Researcher: The target is a CheY-like chemotaxis protein from Rhodospirillaceae.

Target sequence: MSVSKEDGLSRVLLVEDDRDVRAIAELALVDLGGFEVLTCATGAEALRKVDGFQPDILLLDLALPDMDGLDLAEALVQPDALQVVSPPPVVFLTARPERAEQAAETQPGIIGVLAKPFDPMTLAGALQSLWLTWKRDQGRRSRG

Starting minibinder: SSIAELAAYIEMFEKRIEEIEKEIKNEGISGEEKEKFKKLKKKFEKVLENLKEQLEEKKAEEREAEQ

Predicted starting complex, target first:
């Protein structure tokens, strides 16, 4: 059931400070989804590691101990944090989706908002679907 | 995580463990697949055990704070 690495989503950067949520998400994304996951507990840790990991997608909590998740999303895709031709999209995983949903209306890099608590059996599929829709939209943009 | 969030995760994990147990009993399953499901079940059970411990800790904390 694996998605091809050459054409699909493979590397997920997860930023989440709650130990239980990290464990659930790792089970969902690694064991069930087959993704490679780098898990960070703080925004600062994510900023130090993102360039070395080169994620295909960013999965971020809004409420982090050291910074606002929206600020982290902007910081992670800057050239001094991540050296790439095209920045990865952002999905928020949050207990309070309203702020993230509002931000997604005006920030095209935010491609989805997923609520906590989440079902470990469906998280990987939801992430894959958002990523595929985003990849399709990028293909349309490059044509114009 | 809140008490409500922990309870929701616990319910989800209990349901999924039951589903994995049904897959292990499926007559069409290979021995290799059966071992993969058994390993997955153990991972779900470990996470479930930790969630139940956290829930009980949070309940005890709330009861103490109300006194």
């Amino acid at each position: 059931m694996s998605v091809s690495k050459e054409d699909g989503l493979s590397r997920v950067l997860l930023v989440e400070d709650d130990r239980d949520v990290r464990a659930i998400a790792e089970l969902a994304l690694v064991d069930l989804g087959g993704f490679e996951v780098l898990t960070c507990a703080t925004g600062a840790e994510a900023l130090r590691k993102v360039d070395g990991f080169q994620p295909d997608i960013l999965l971020l909590d809004l409420a982090l101990p050291d910074m606002d998740g929206l600020d982290l999303a902007e910081a992670l895709v800057q050239p001094d944090a991540l050296q790439v031709v095209s920045p990865p999209p952002v999905v928020f995983l949050t207990a309070r989706p309203e702020r993230a949903e509002q931000a997604a209306e005006t920030q095209p890099g935010i491609i989805g908002v997923l609520a906590k608590p989440f079902d470990p059996m469906t998280l990987a599929g939801a992430l894959q679907s958002l990523w595929l829709t985003w990849k399709r939209d990028q293909g349309r943009r490059s044509r114009g | 995580s809140s008490i409500a969030e922990l309870a929701a995760y616990i319910e989800m994990f209990e349901k999924r463990i039951e589903e994995i147990e049904k897959e292990i009993k499926n007559e069409g399953i290979s021995g290799e697949e059966k071992e993969k499901f058994k390993k997955l079940k153990k991972k779900f059970e470990k996470v479930l055990e930790n969630l139940k411990e956290q829930l009980e800790e949070k309940k005890a904390e709330e009861r103490e704070a109300e006194q």

Modeller: Every structure and binding effect here comes from prediction, so each is a plausible guess rather than a measurement.

Researcher: What happens if we change the binder's tyrosine 9 to leucine and methionine 12 to lysine?

Modeller: The variant is expected to be a much weaker binder. In the parent sequence, both residues lie on the first helix against the target's Pro117 and Phe118, and Tyr9 also reaches Ile24. The variant has no reliable placement. Losing an aromatic ring and bringing a charge to this nonpolar patch could each be responsible.

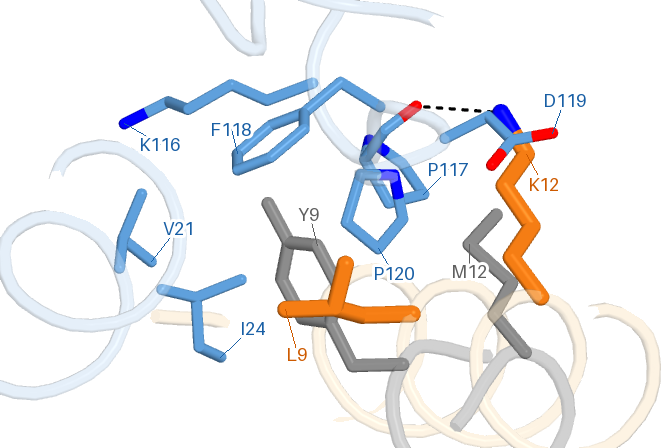
Tyrosine 9 to leucine and methionine 12 to lysine near the target's Ile24, Pro117 and Phe118, with old side chains gray, new ones orange and target residues blue. The close-ups each come from a single predicted structure, whose polar contacts are dashed; the text follows the consensus of the predictions, so the two can differ.

Researcher: And arginine 16 to lysine, with leucine 40 to phenylalanine?

Modeller: This one is expected to bind more weakly. Arg16 forms a salt bridge with the target's Asp119, while lysine keeps only the packing against Met121. On the second helix, Phe40 meets the target's Leu32 as leucine does. The lost link to Asp119 may be the cost, despite a new hydrogen bond from binder Gln54 to target Arg19.

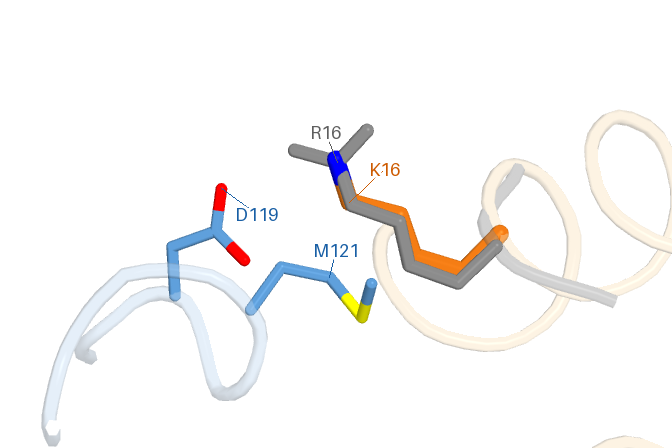
Arginine 16 to lysine, beside the target's Asp119 and Met121.

Researcher: What about leucine 6 to glycine, tyrosine 9 to glutamate, phenylalanine 44 to isoleucine and leucine 51 to arginine?

Modeller: A much weaker binder is expected, and it sits differently. Neither Gly6 nor Glu9 holds a steady contact. Position 44 leaves the target's Leu27, Leu32 and Met121 for Ile24, and Arg51 trades packing on Asp20 and Ile24 for salt bridges to Asp18 and Asp20. Those charge pairs apparently cannot replace so much nonpolar contact.

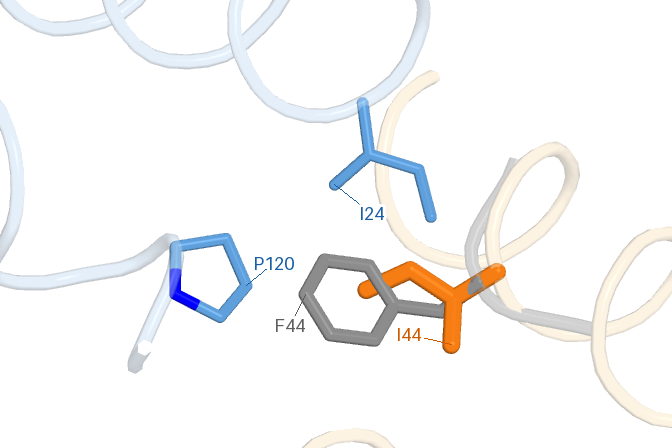
Phenylalanine 44 to isoleucine near the target's Ile24 and Pro120, with the old binder laid onto the new pose.

Researcher: Suppose we change glutamate 5 to phenylalanine and glutamine 54 to glutamate.

Modeller: That is expected to give a weaker binder. Phe5 rests on the target's Ala95, which glutamate only grazes. Gln54 lies against the target's Asp20, so glutamate there gains a salt bridge to Arg19 but also brings like charges together. That repulsion may outweigh the gains.

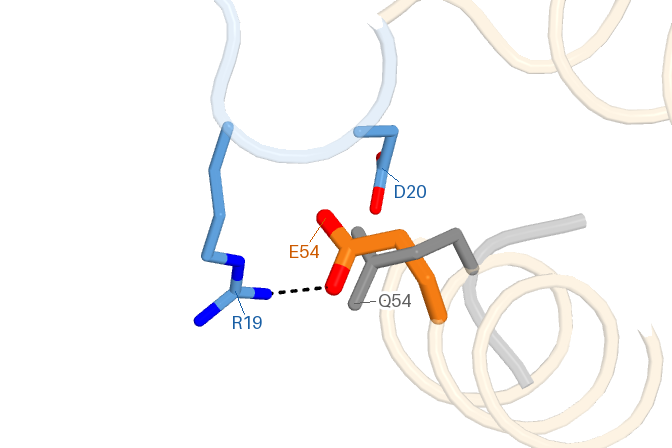
Glutamine 54 to glutamate, with the target's Arg19 and Asp20.

Researcher: How about leucine 6 to tryptophan, methionine 12 to arginine, arginine 16 to glutamine and leucine 51 to methionine?

Modeller: Binding is expected to be far weaker. No trustworthy pose emerges, so the new contacts are unknown. The variant again places a positive charge where Met12 covers the target's Pro117 and Phe118, and it gives up the salt bridge to Asp119, but the blame cannot be divided.

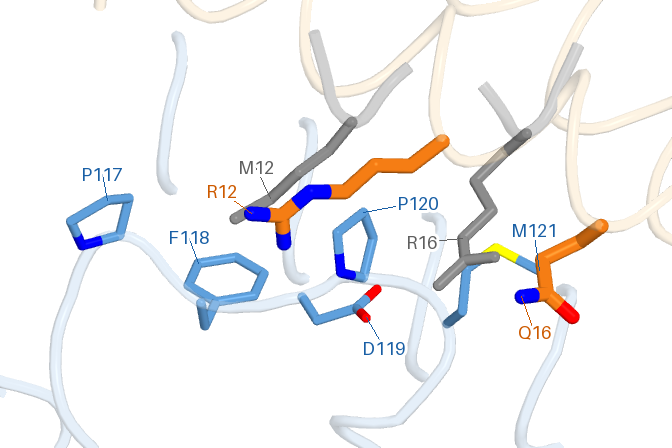
Methionine 12 to arginine and arginine 16 to glutamine, along the target's Pro117 to Met121.

Researcher: What do lysine 36 to arginine and valine 47 to isoleucine do?

Modeller: They are expected to make a stronger binder, which becomes the parent sequence. Val47, on the second helix, hardly reaches the target's Ile24 and Leu27. Isoleucine is one carbon larger and nestles against both, plus Ala23. Position 36 has no stable contact either way, so better filling of this hydrophobic surface is the likelier explanation.

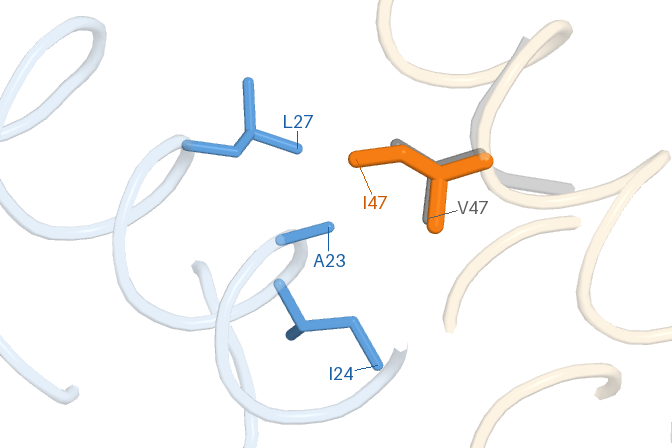
Valine 47 to isoleucine, facing the target's Ala23, Ile24 and Leu27.

Researcher: Next, phenylalanine 13 to tyrosine and lysine 43 to leucine?

Modeller: The pair is expected to weaken binding greatly, and the placement becomes uncertain. Phe13 normally sits among the target's Ile24, Leu27 and Pro120, where a hydroxyl may be hard to accommodate. Lys43 lies along Leu27 and pairs with the target's Asp31, a salt bridge that leucine cannot make.

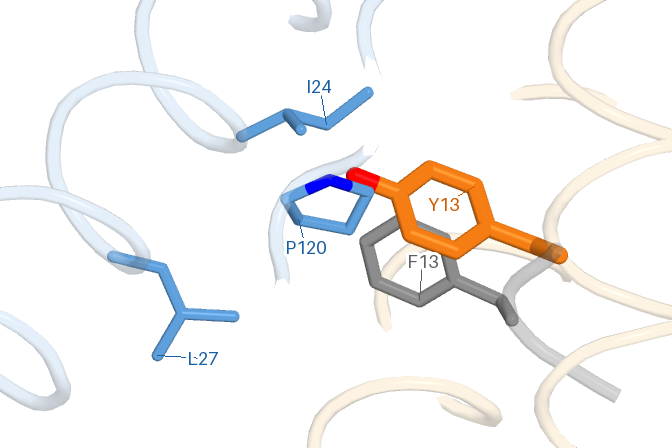
Phenylalanine 13 to tyrosine, among the target's Ile24, Leu27 and Pro120.

Researcher: And isoleucine 47 to phenylalanine, with glutamine 54 to histidine?

Modeller: I expect a weaker binder. Phe47 touches the same target residues as isoleucine: Ala23, Ile24 and Leu27. His54 adds hydrogen bonds to Arg19 and Asp20, where glutamine barely makes contact in this parent. The contacts don't explain the decline, though the ring at 47 may fit less comfortably.

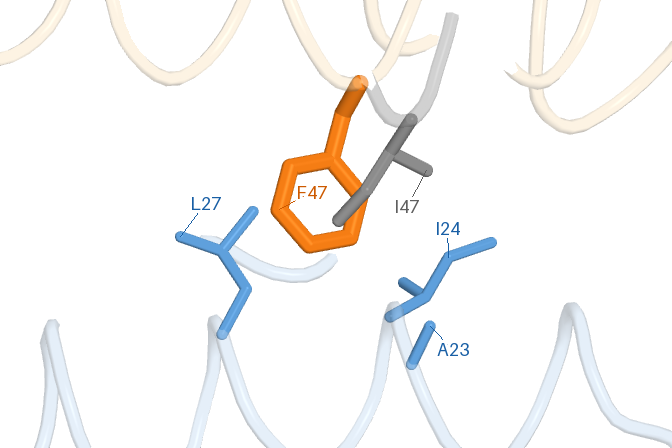
Isoleucine 47 to phenylalanine, with the target's Ala23, Ile24 and Leu27.

Researcher: What follows from serine 1 to methionine and arginine 16 to asparagine?

Modeller: This variant is expected to be a stronger binder and takes over as the parent sequence. At the binder's tip, Met1 loses serine's side-chain hydrogen bond to the target's Asp18 but keeps the backbone one, and it lies against Asp18 and Val21. Asn16 replaces the salt bridge to Asp119 with a hydrogen bond and still touches Met121. Either change could help, and position 16 evidently can do without a charge.

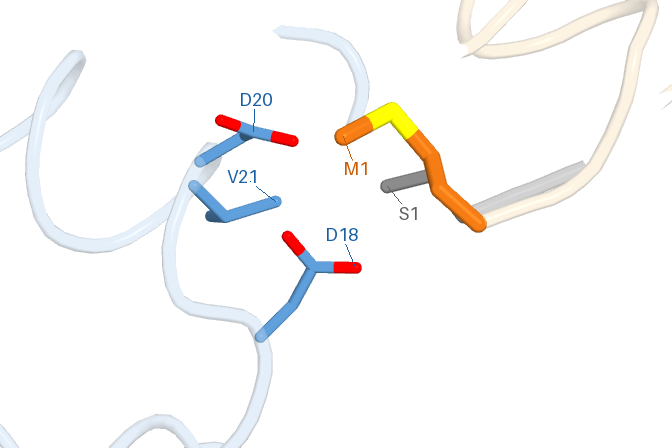
Serine 1 to methionine, near the target's Asp18, Asp20 and Val21.

Researcher: Now take glutamate 5 to tyrosine, asparagine 16 to tyrosine, leucine 40 to methionine and isoleucine 47 to glutamine.

Modeller: Together they are expected to yield a much weaker binder. Tyr5 gains the target's Ala95, Lys116 and Pro117, Tyr16 keeps the hydrogen bond to Asp119, and Met40 stays on Leu32. But polar Gln47 loses Ile24 and Leu27, while the binder's Met12 slips off Pro117 and Asp119. Added contact at the edges seems a poor trade for central packing.

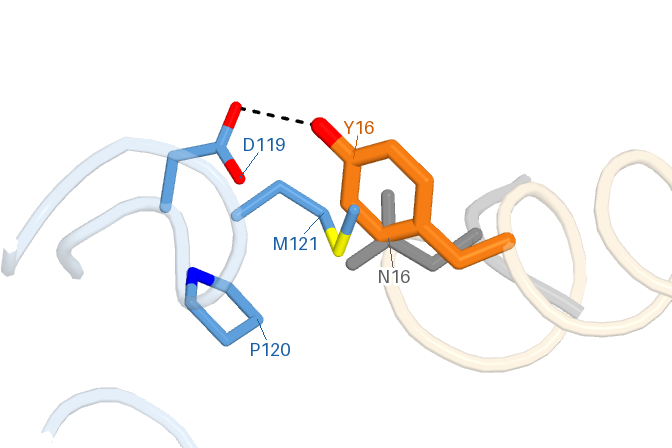
Asparagine 16 to tyrosine, beside the target's Asp119, Pro120 and Met121.

Researcher: What about alanine 8 to proline, isoleucine 20 to threonine, phenylalanine 44 to lysine and leucine 51 to isoleucine?

Modeller: Far weaker binding is expected, with no dependable pose. Proline may distort the first helix where Ala8 meets the target's Pro117. Lysine brings a charge where Phe44 contacts Leu27, Leu32, Pro120 and Met121. Both are plausible causes, although the changes at 20, near the target's Met121, and 51, on its Ile24, may contribute.

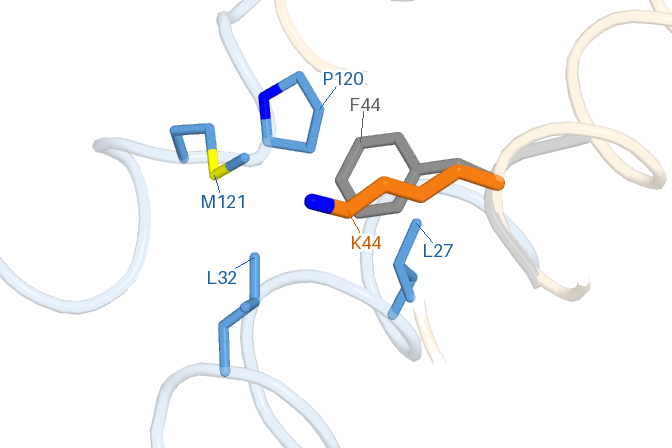
Phenylalanine 44 to lysine near the target's Leu27, Leu32, Pro120 and Met121, with the variant laid onto the earlier design's pose.

Researcher: And methionine 1 to serine, phenylalanine 13 to tyrosine, phenylalanine 44 to leucine and leucine 51 to isoleucine?

Modeller: The expected result is a much weaker binder. Ser1 gives up the target's Val21, Tyr13 loses Leu27, Leu44 retains only Leu27, and position 51 shifts from Ile24 to Asp20. Nonpolar contact thins at every changed site, and gains elsewhere apparently don't compensate.

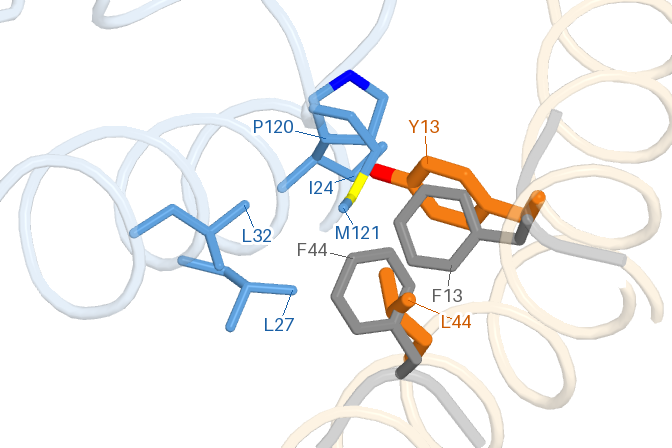
Phenylalanine 13 to tyrosine and phenylalanine 44 to leucine, with the target's Ile24, Leu27, Leu32, Pro120 and Met121.

Researcher: How does phenylalanine 13 to tyrosine fare with arginine 36 to aspartate, leucine 40 to valine and leucine 51 to alanine?

Modeller: That variant is expected to bind far more weakly, and it finds no convincing position. Besides the hydroxyl at 13, it shortens the leucines that reach the target's Leu32 and Ile24, which may loosen the second helix's grip. Arg36 has no steady target contact to lose.

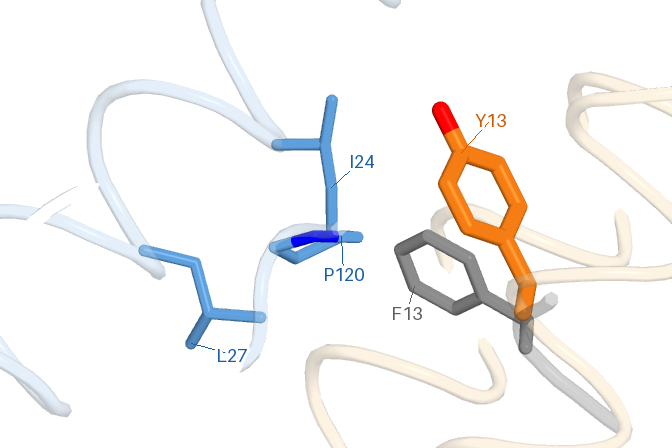
Phenylalanine 13 to tyrosine, shown with the target's Ile24, Leu27 and Pro120.

Researcher: What if we change glutamate 5 to methionine, methionine 12 to isoleucine, phenylalanine 44 to histidine and glutamine 54 to serine?

Modeller: A stronger binder is expected, and this is now the parent sequence. Met5 lies against the target's Lys116 and Pro117, where glutamate only skims Ala95. Ser54 hydrogen-bonds to Asp20 without adding a negative charge. Ile12 keeps Pro117 and Asp119 but loses Phe118, and His44 keeps only Leu27, while the binder's Leu40 picks up Met121. The gains presumably outweigh the losses, but no single change can be credited.

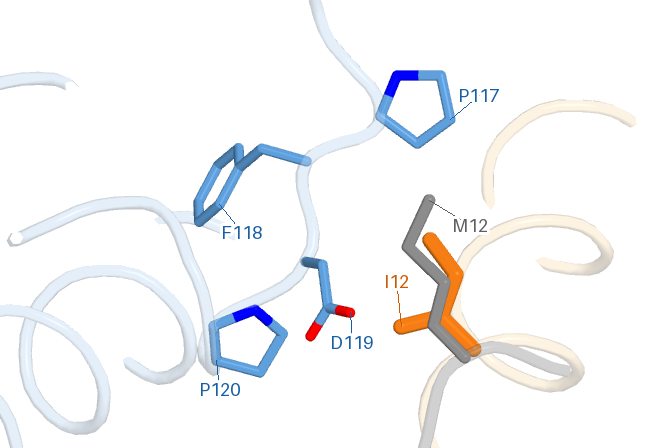
Methionine 12 to isoleucine, along the target's Pro117 to Pro120.

Researcher: And leucine 6 to alanine, with phenylalanine 13 to tyrosine?

Modeller: This is expected to be a much weaker binder. Tyr13 keeps the target's Ile24, Leu27 and Pro120, Ala6 loses only a glancing touch on Asp20, and the binder's Met1 leaves Val21. Such small shifts don't explain the drop. Every variant with Tyr13 fares badly, suggesting a cost for burying its hydroxyl, but so does every variant that replaces Leu6.

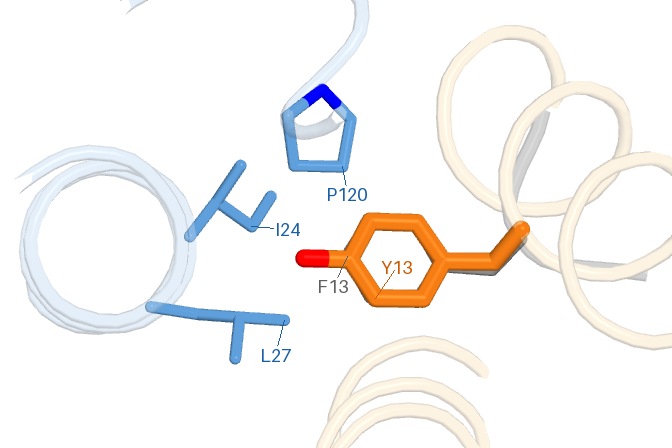
Phenylalanine 13 to tyrosine, next to the target's Ile24, Leu27 and Pro120.

Researcher: What about tyrosine 9 to histidine, phenylalanine 13 to tryptophan, asparagine 16 to histidine and histidine 44 to valine?

Modeller: Binding is expected to weaken sharply. His9 and Trp13 keep their predecessors' partners, and His16 still hydrogen-bonds to the target's Asp119. However, Val44 scarcely reaches Leu27, binder Ile12 moves from Pro117 and Asp119 to Pro120, and binder Leu40 swaps Met121 for Leu27. Differently sized rings may be pushing their neighbours out of place.

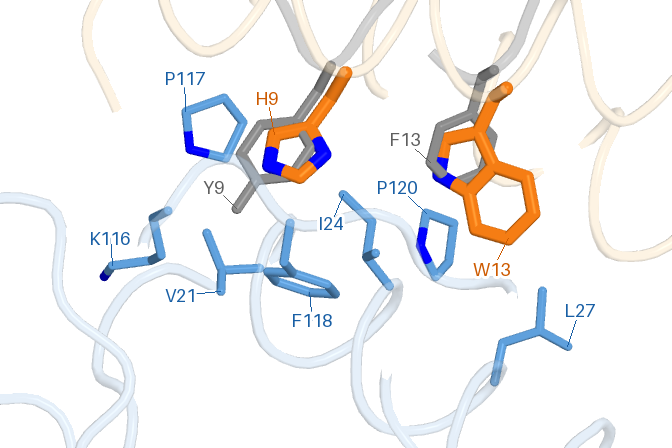
Tyrosine 9 to histidine and phenylalanine 13 to tryptophan, near the target's Ile24, Leu27, Pro117, Phe118 and Pro120.

Researcher: And asparagine 16 to glycine, with isoleucine 47 to alanine?

Modeller: They are expected to produce a weaker binder. Glycine cannot keep the hydrogen bond to the target's Asp119, and alanine falls short of Ala23, Ile24 and Leu27. The binder's Leu40 also loses Met121. Both changes remove contacts, so both may contribute.

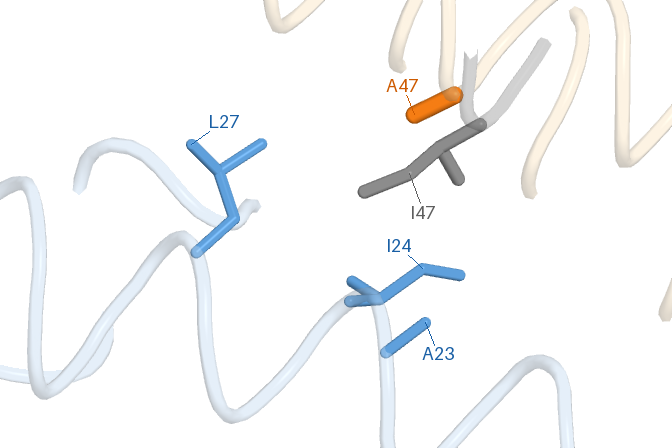
Isoleucine 47 to alanine, opposite the target's Ala23, Ile24 and Leu27.

Researcher: Which design comes out best overall?

Modeller: The parent sequence carrying Met1, Met5, Ile12, Asn16, Arg36, His44, Ile47 and Ser54. It is expected to be a much stronger binder than the starting design, and its interface is predicted with confidence.

Final sequence: MSIAMLAAYIEIFEKNIEEIEKEIKNEGISGEEKERFKKLKKKHEKILENLKESLEEKKAEEREAEQ

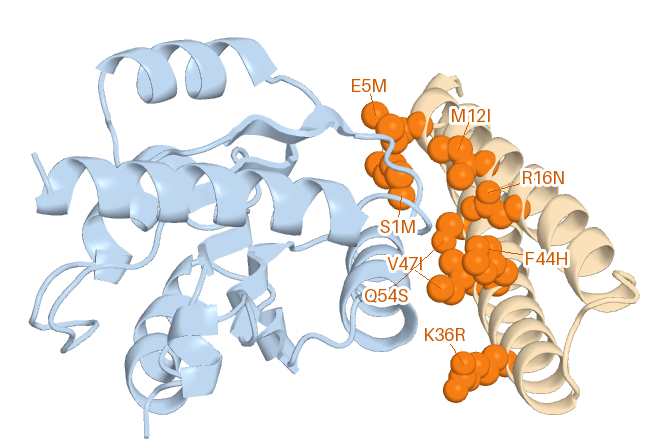
The whole final complex, with the target pale blue, the binder pale orange and side chains that differ from the start as orange spheres.

Researcher: So what does this target want from a binder?

Modeller: The predictions favor close nonpolar packing on the target's helix around Ile24 and Leu27 and its loop from Pro117 to Met121. The binder's first helix supplies Tyr9 and Phe13, with small Ala8 and nonpolar Met5 and Ile12 against Pro117. The second supplies medium-sized aliphatic side chains in Leu40, Ile47 and Leu51, with histidine tolerated at 44. Met1 covers the target's Val21. Around that core, the predictions favor polar partners for the target's aspartates: Lys43 for Asp31, Asn16 for Asp119 and Ser54 for Asp20.

Since the changes come in groups, the warnings are inferences. The predictions disfavor charges at binder positions 9, 12 and 44, tyrosine or tryptophan at 13, a tiny, polar or aromatic residue at 47, an acid at 54, proline at 8 and possibly replacing Leu6.